Swaps in a nanobody against a DUF2789 domain-containing protein

The chemical problem at this site was a mixed surface. The target, a DUF2789 domain-containing protein from BD1-7 clade bacterium, presents a mostly helical patch where several glutamates sit among small greasy residues, with an arginine and a histidine nearby. A binder has to answer the negative charge without giving up hydrophobic packing. The binder was a nanobody, numbered sequentially along the chain shown. Structures and outcomes alike were computed from a model's own judgement of the interface; nothing was measured.

Target sequence: MYMAPITVETLFMQLGLPHSETDIARFIESHRLMKTEHLANAPFWSDAQRAFIRDAWQEDADWVQVIDELDAHLHG
Starting nanobody, the first parent sequence: DVQLVESGGGLVQPGGSLRLSCAASESNFSRSIMAWYRQGPGEQRELVAVIMSRGRPGYADSVKGRFTISRDNAKNMVYLLMSNLRPEDTAVYYCNRINGGPWGQGTQVTVSS

In silico complex, binder last:
């Protein structure tokens, strides 16, 4: 069984978002976070997306790393 | 401050090739997502290519198969190899970090017979 690596692309796929590298870039350009705001609390997620992010953040170390990377990119 | 210096542009005939370079003075360059954009006369700046921090590239449909983005994290450099150039590729080309700060001056690419 081949297991796909957990990446920012895989996160976008799990969130039901367009997930090519150019799609990810465009998302980051349009969704800047406030300096003190973590992406797990961002207003632009749907309720289901936010729930996934919070659950993955709390329960899976591999997802924590990817979520932290995305958070950093969104802060500019 | 972040400073971006693009170079390598020029005048080239259709079907020709150019290699653009971008020197970035970014302290976290190895973790950045870097991109090339272009802006033609009277047009908005558009994303051309992106390279993820770990090196995975992405391209706009208009340049797939013709352009190659790469990075050298040791030198804080990003490159764009442009092949099979067409007149519609004529533009000022800029590099920047995704969600980044001020733009550099860019480098002019002109494709004309």
């Amino acid at each position: 069984m081949y297991m796909a690596p957990i990446t920012v692309e895989t996160l976008f796929m799990q969130l039901g978002l367009p997930h090519s590298e150019t799609d990810i870039a465009r998302f980051i350009e349009s969704h800047r976070l406030m300096k003190t705001e973590h992406l797990a609390n961002a207003p632009f997620w749907s309720d289901a997306q936010r729930a996934f992010i919070r659950d993955a953040w709390q329960e899976d170390a591999d997802w924590v790393q990817v979520i932290d990377e995305l958070d950093a990119h969104l802060h500019g | 401050d972040v400073q971006l210096v693009e170079s390598g542009g020029g005048l080239v005939q259709p079907g020709g090739s150019l290699r653009l370079s971008c020197a970035a003075s970014e302290s976290n360059f190895s973790r950045s997502i870097m991109a090339w954009y272009r802006q033609g006369p009277g047009e908005q700046r558009e994303l051309v290519a992106v390279i993820m921090s770990r090196g995975r590239p992405g391209y706009a449909d208009s340049v797939k198969g013709r352009f190659t983005i790469s990075r050298d994290n040791a030198k804080n450099m990003v490159y764009l190899l442009m092949s099979n150039l067409r007149p519609e590729d004529t533009a000022v080309y800029y590099c920047n970090r995704i969600n980044g700060g001020p733009w550099g001056q860019g480098t002019q690419v002109t494709v004309s017979s």

In the starting model, the binder's R56 formed a salt bridge with the target's E21, and its V50 and M52 packed nearby. The binder's I98 packed on the target's A25, I28 and E29, while N99 hydrogen-bonded to R32 and to the backbone of H73 and L74. The binder's I33 lay against H73.

The first candidate was R97L, in CDR3. When introduced into this binder, R97L was predicted to impair binding to the target. R97 had made only marginal contact with the target's G76, and with leucine the model settled on no reliable placement. Losing a positive charge near a glutamate-rich surface may have contributed, but the contacts alone don't explain the result. The parent sequence stayed as it was.

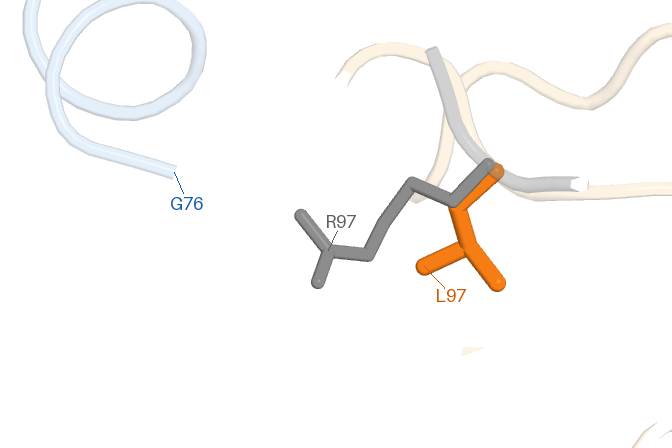
Close-up of R97L, with the old side chain in gray, the new one in orange and the target's G76 in blue. Throughout, dashed lines are the polar contacts of just the one model drawn; the description keeps to bonds found in a majority of the models.

The next candidate was V50E, in CDR2. Here's what V50E did to this binder: it lowered predicted affinity by a wide margin. V50 had packed on the target's E21 and T22; the glutamate variant gave no trustworthy pose. The likely problem was a second negative charge brought up against E21. V50 was kept.

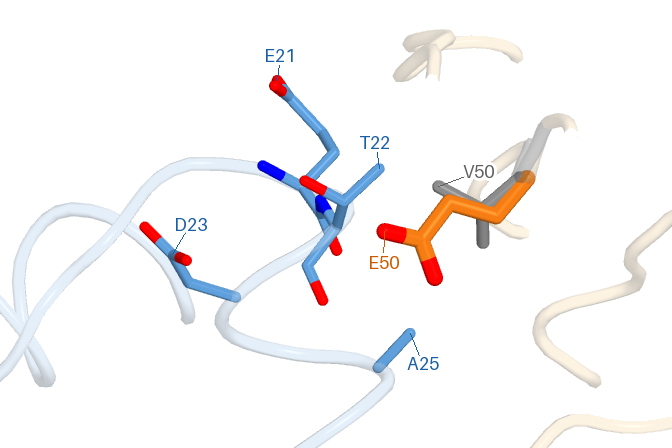
Close-up of V50E, laid onto the earlier design's pose, with the target's E21, T22, D23 and A25.

R54N changed another CDR2 residue. Predicted affinity for the R54N variant went up. R54 had only brushed the target's Q65, and N54 came no more than marginally close to T7 and E9. Those contacts are too slight to explain the gain. N54 was carried forward into the new parent sequence.

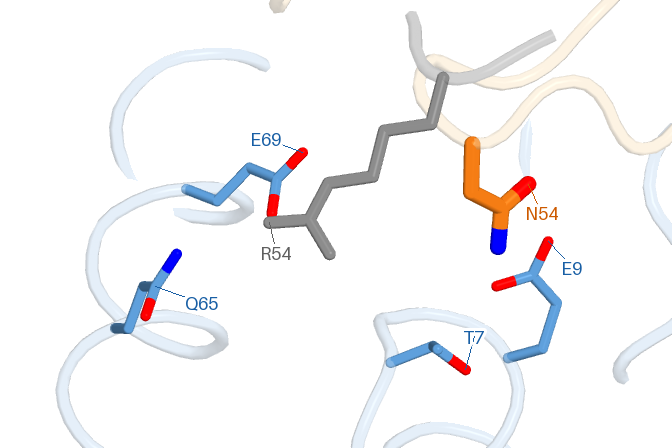
Close-up of R54N, with the target's T7, E9, Q65 and E69.

M52Y followed, on that new parent sequence. The M52Y variant lost much of its predicted affinity. M52 had packed on the target's E9, E21 and I24. Y52 kept the packing on E21 and its side chain hydrogen-bonded to the backbone of E21 and A25, but contact with E9 and I24 was gone, and the binder's N99 no longer packed on G76. The new hydrogen bonds probably did not repay the lost packing. M52 stayed.

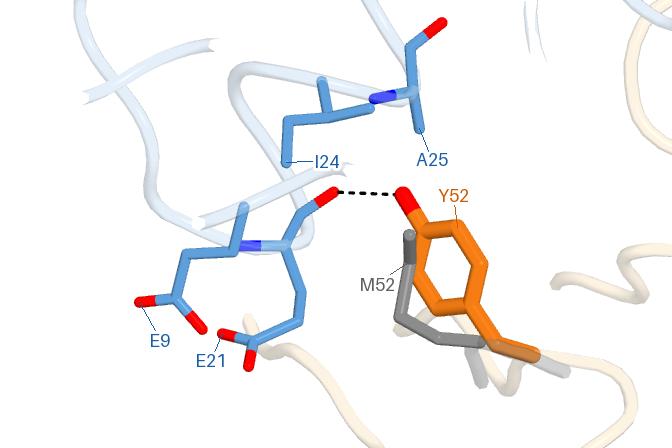
Close-up of M52Y, with the target's E9, E21, I24 and A25.

N99L addressed CDR3. Under N99L, the predicted affinity of this binder moved downward. N99 had hydrogen-bonded to the target's R32 through both side chain and backbone, and its side chain also reached the backbone of I28 and H73. L99 still packed on I28, R32 and G76, and added L74, but all those hydrogen bonds disappeared. Leucine's side chain cannot form them, which plausibly accounts for the loss. Elsewhere, I33 gained a backbone hydrogen bond to H73 and I98 lost its packing on E29. N99 was retained.

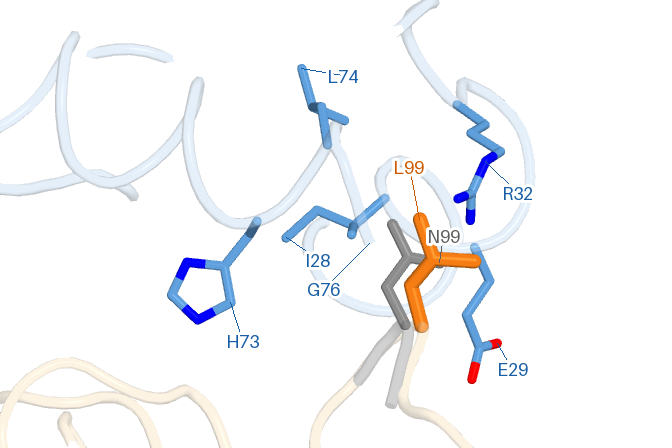
Close-up of N99L, with the target's I28, E29, R32, H73, L74 and G76.

N28D+M52S+N54R combined three swaps, the last restoring the starting arginine. When introduced into this binder, N28D+M52S+N54R was predicted to impair binding to the target. Position 28 had no steady target contact before or after. S52 only grazed E21 where M52 had packed on E9, E21 and I24, whereas R54 packed on T7. R97 gained packing on H73 and a side-chain hydrogen bond to the backbone of A72. Serine was probably too small to replace methionine's packing, though the three effects cannot be separated. The parent sequence was unchanged.

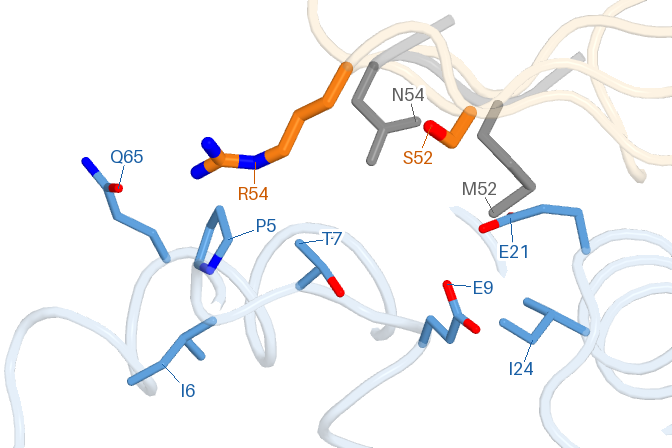
Close-up of M52S and N54R, with the target's P5, I6, T7, E9, E21, I24 and Q65.

N99T tested a smaller polar residue at the same CDR3 position. Here's what N99T did to this binder: it sharply lowered predicted affinity. The asparagine had held its hydrogen bonds to R32 and to the backbone of I28 and H73; with threonine, no dependable pose emerged. Threonine lacks asparagine's amide group, so it may not have been able to replace that whole set of bonds. N99 remained.

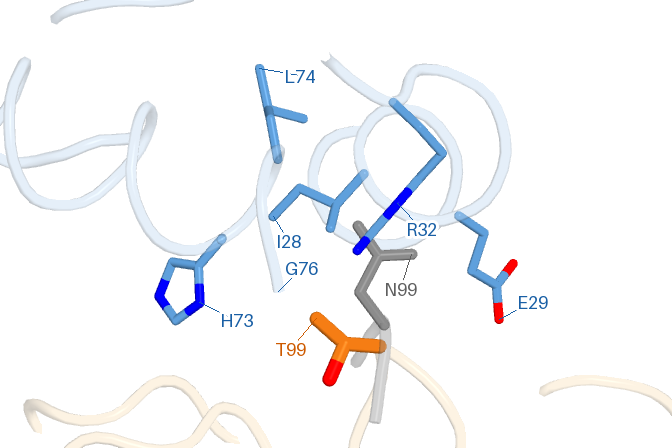
Close-up of N99T, with the target's I28, E29, R32, H73, L74 and G76.

R31D+M52R+S53Y spanned CDR1 and CDR2. Predicted affinity for the R31D+M52R+S53Y variant went down steeply. Before the swaps, R31 lay at the edge of contact with the target's H73, M52 packed on E9, E21 and I24, and S53 hydrogen-bonded to E69. The model could not place the variant with confidence, so its new contacts are unknown. A negative charge at position 31 may have suited this acidic surface poorly, but no single swap can be blamed. None was kept.

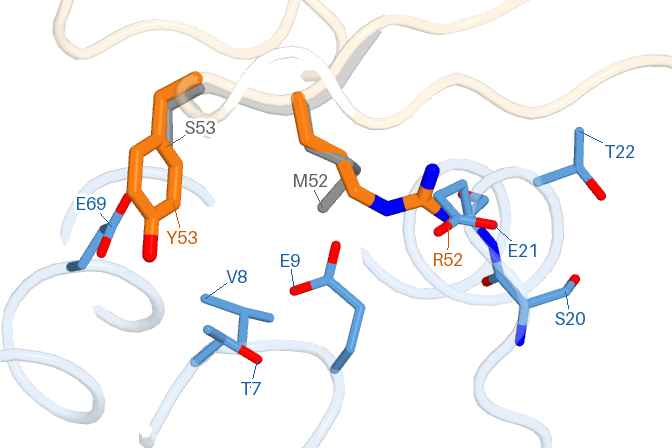
Close-up of M52R and S53Y, laid onto the earlier design's pose, with the target's T7, V8, E9, S20, E21, T22 and E69.

I33Y+M52Y+N99G revisited two positions and opened a third. The I33Y+M52Y+N99G variant gained predicted affinity. I33 had packed only on H73; Y33 packed on I28, E69 and H73, hydrogen-bonded to E69, and made a backbone hydrogen bond to H73. Y52 packed on V8, E21 and I24, with side-chain hydrogen bonds to the backbone of E21 and A25. G99 kept only the backbone hydrogen bond to R32. R31 now packed on E69, and R97 on H73, with a side-chain hydrogen bond to the backbone of A72. Tyrosine's mix of aromatic surface and hydroxyl probably suited this patch, although the gain belongs to the combination. All three swaps entered the parent sequence.

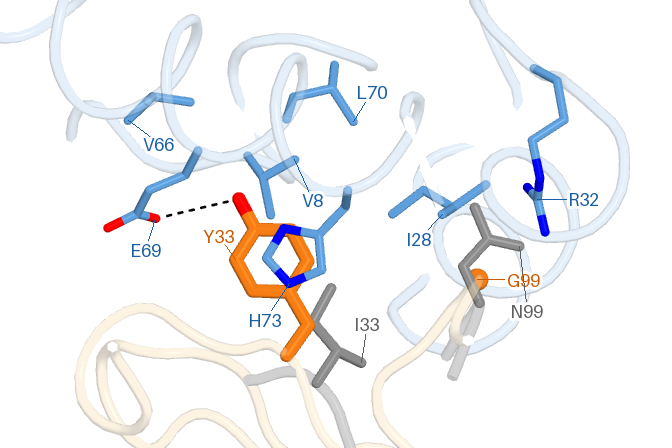
Close-up of N99G and I33Y, with the target's V8, I28, R32, V66, E69, L70 and H73.

Y33E+G99A+G100L was built on that version. Under Y33E+G99A+G100L, the predicted affinity of this binder moved far downward. Y33 had been packing on I28, E69 and H73, G99 had its backbone hydrogen bond to R32, and G100 had no steady contact. No clear pose survived. Placing glutamate where the tyrosine had met E69 would be expected to cause repulsion, but the glycine swaps may also have mattered. The parent sequence held.

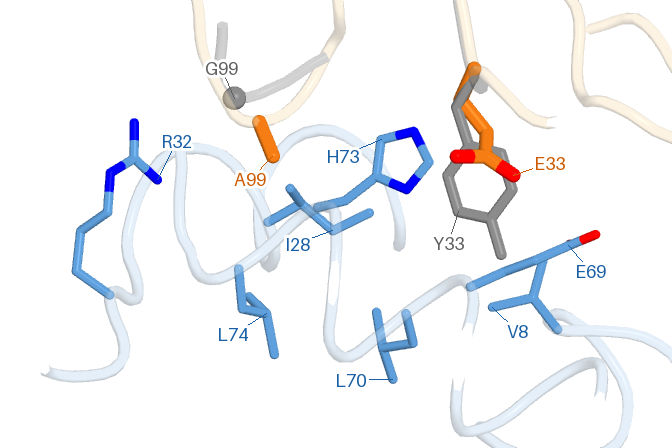
Close-up of Y33E and G99A, laid onto the earlier design's pose, with the target's V8, I28, R32, E69, L70, H73 and L74.

Y33D tested an acid at position 33 by itself. When introduced into this binder, Y33D was predicted to impair binding to the target severely. D33 kept a hydrogen bond to H73 but lost the tyrosine's contacts with I28 and E69, and the pose shifted. L47 and V50 picked up packing on A25, and Y52 on I28, while R31 lost E69, V50 lost E21 and Y52 lost V8. A short, negatively charged side chain was probably a poor replacement for an aromatic one beside E69. Y33 stayed.

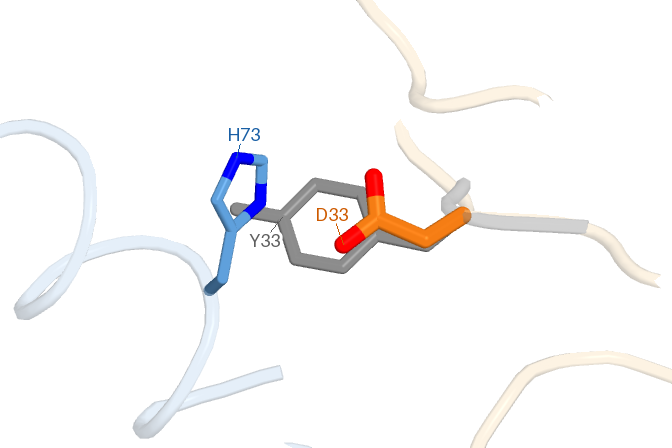
Close-up of Y33D, with the old binder laid onto the new pose and the target's H73 shown.

R56Y+R97S+I98E altered CDR2 and CDR3 together. Here's what R56Y+R97S+I98E did to this binder: it drastically lowered predicted affinity. R56 had formed salt bridges with E9 and E21, R97 had packed on H73 and hydrogen-bonded to the backbone of A72 and G76, and I98 had packed on A25 and I28. The variant had no convincing placement. Two positive charges were removed and a negative one added, a likely handicap on this surface, but the shares are unknown. All three original residues were kept.

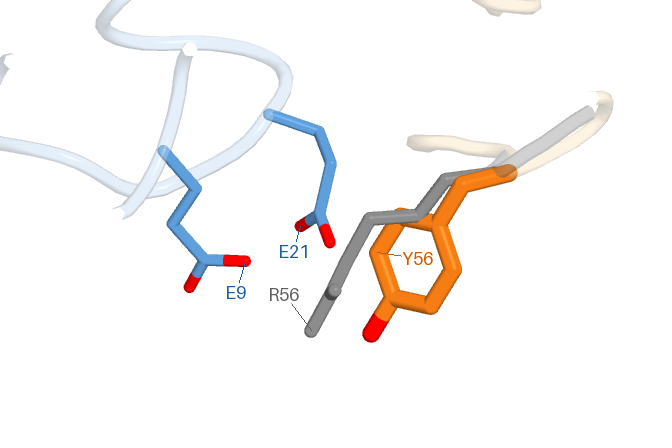
Close-up of R56Y, laid onto the earlier design's pose, with the target's E9 and E21.

Y33I+Y52M+R56S returned positions 33 and 52 to their starting residues and also changed R56. Predicted affinity for the Y33I+Y52M+R56S variant went down by a large amount. I33 packed only on H73, M52 on E21 and I24, and S56 on E21 without a salt bridge. V50 gained packing on T22 and A25, and I98 on E29, but R31 lost E69 and R97 lost its contacts with A72 and H73. Serine carries no charge to pair with E9 and E21, which may explain part of the drop. The swaps were dropped.

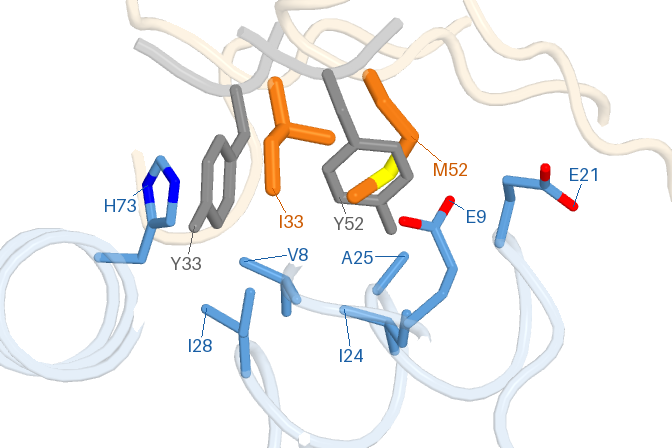
Close-up of Y33I and Y52M, with the target's V8, E9, E21, I24, A25, I28 and H73.

Y33T+Y52N+Y59R replaced three tyrosines. The Y33T+Y52N+Y59R variant lost a great deal of predicted affinity. Y33 and Y52 had supplied broad packing and hydrogen bonds, while Y59 was only marginally near T22. The model offered no firm pose for the replacements. Threonine and asparagine lack an aromatic ring, so lost packing is a reasonable suspicion, with Y59R's part unresolved. The tyrosines stayed.

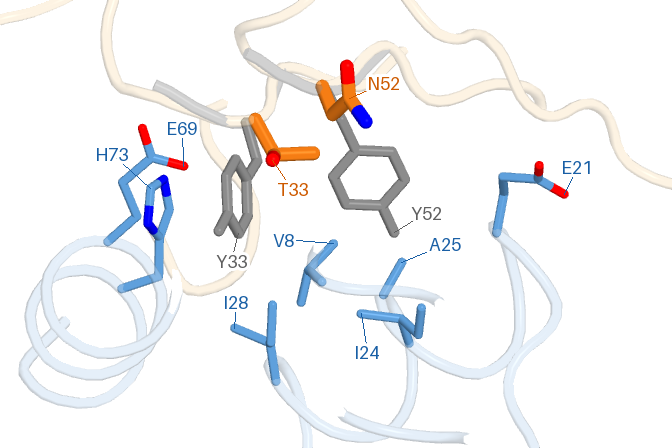
Close-up of Y33T and Y52N, laid onto the earlier design's pose, with the target's V8, E21, I24, A25, I28, E69 and H73.

S32G+P57R+I98N touched all three CDRs. Under S32G+P57R+I98N, the predicted affinity of this binder moved sharply downward. S32 and P57 had been at the fringe, near H73 and E21 respectively, while I98 packed on A25 and I28. No stable picture of the new interface emerged. Polar asparagine was probably a weak substitute for isoleucine against those greasy residues, but the swaps were not tested apart. The parent sequence was retained.

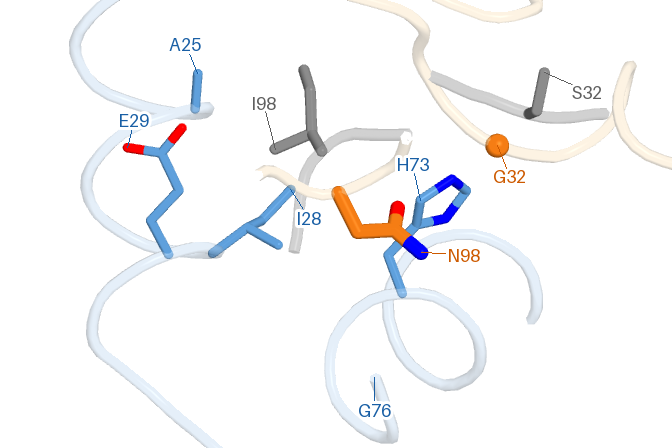
Close-up of I98N and S32G, laid onto the earlier design's pose, with the target's A25, I28, E29, H73 and G76.

G58F placed a large aromatic residue in CDR2. When introduced into this binder, G58F was predicted to impair binding to the target heavily. G58 had lain marginally near E21 and T22; F58 had no steady target contact, and the binder adopted a different pose. The added bulk may have been incompatible with the earlier placement. G58 was kept.

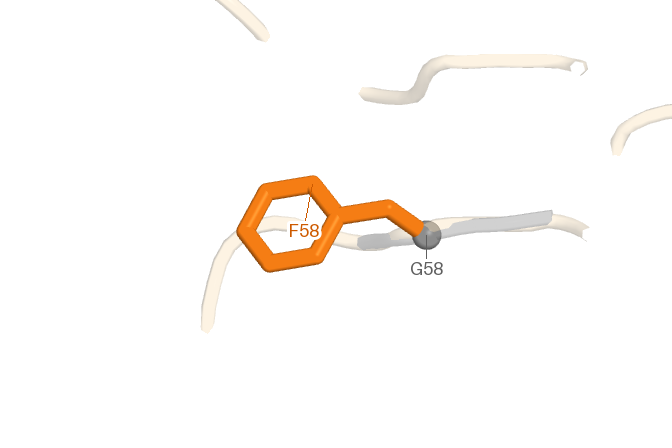
Close-up of G58F, with the old binder laid onto the new pose and no target residue close enough to be drawn.

S53Q+R97V+I98M combined one CDR2 swap with two in CDR3. Here's what S53Q+R97V+I98M did to this binder: it greatly lowered predicted affinity. S53 had hydrogen-bonded to E69, R97 had packed on H73 and bonded to the backbone of A72 and G76, and I98 had packed on A25 and I28. The new arrangement could not be modelled confidently. Valine's lack of charge and hydrogen-bonding ability at position 97 is one plausible cause, but the combination hides its weight. None was carried forward.

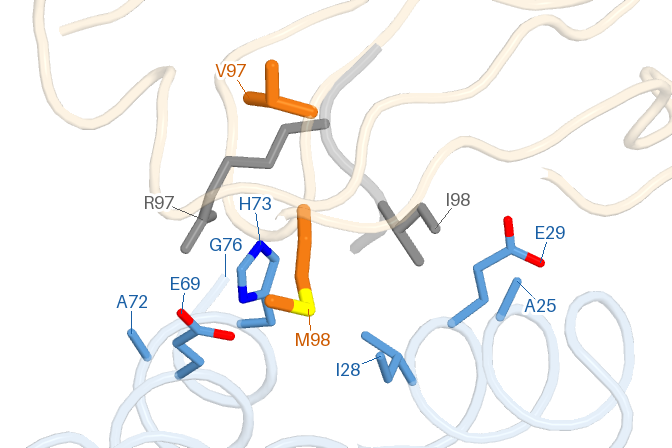
Close-up of I98M and R97V, laid onto the earlier design's pose, with the target's A25, I28, E29, E69, A72, H73 and G76.

The overall best was therefore the parent sequence carrying I33Y+M52Y+R54N+N99G, predicted to bind far better than the starting nanobody.
Final sequence: DVQLVESGGGLVQPGGSLRLSCAASESNFSRSYMAWYRQGPGEQRELVAVIYSNGRPGYADSVKGRFTISRDNAKNMVYLLMSNLRPEDTAVYYCNRIGGGPWGQGTQVTVSS

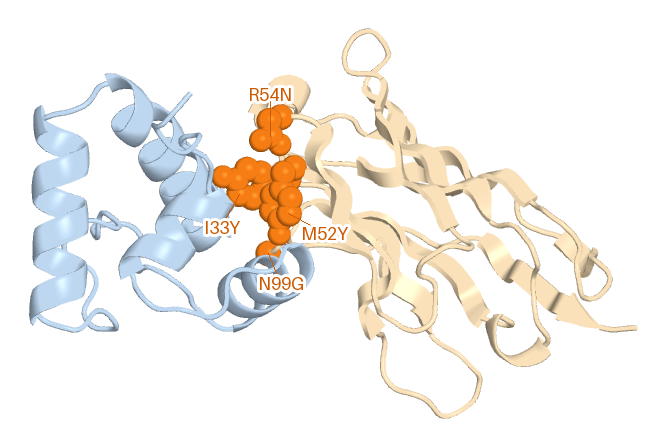
The whole final complex, with the target in pale blue, the binder in pale orange and the side chains that differ from the start as orange spheres.

For this target, the predictions favor a binder that meets the glutamates with positive charge or hydrogen bonds while packing on the residues between them. Position 33 favors tyrosine, which reaches I28, E69 and H73; aspartate there was costly by itself. Position 52 needs a side chain large enough to pack near E21 and I24, but tyrosine helped only alongside the swaps at 33 and 99. Position 50 favors a small hydrophobic residue, and glutamate should be avoided. Arginine at 56 suits E9 and E21, and arginine at 97 suits the A72, H73 and G76 region, although most evidence at these two positions comes from combined swaps. The same caution applies to keeping isoleucine at 98, against A25 and I28. Position 99 depends on context: asparagine outperformed leucine and threonine in the earlier parent sequence, while glycine worked with both new tyrosines. Asparagine at 54 was favored without a clear contact-based reason, and glycine at 58 should not be exchanged for phenylalanine. Above all, the predictions advise against adding acidic side chains where the binder faces the target's glutamates.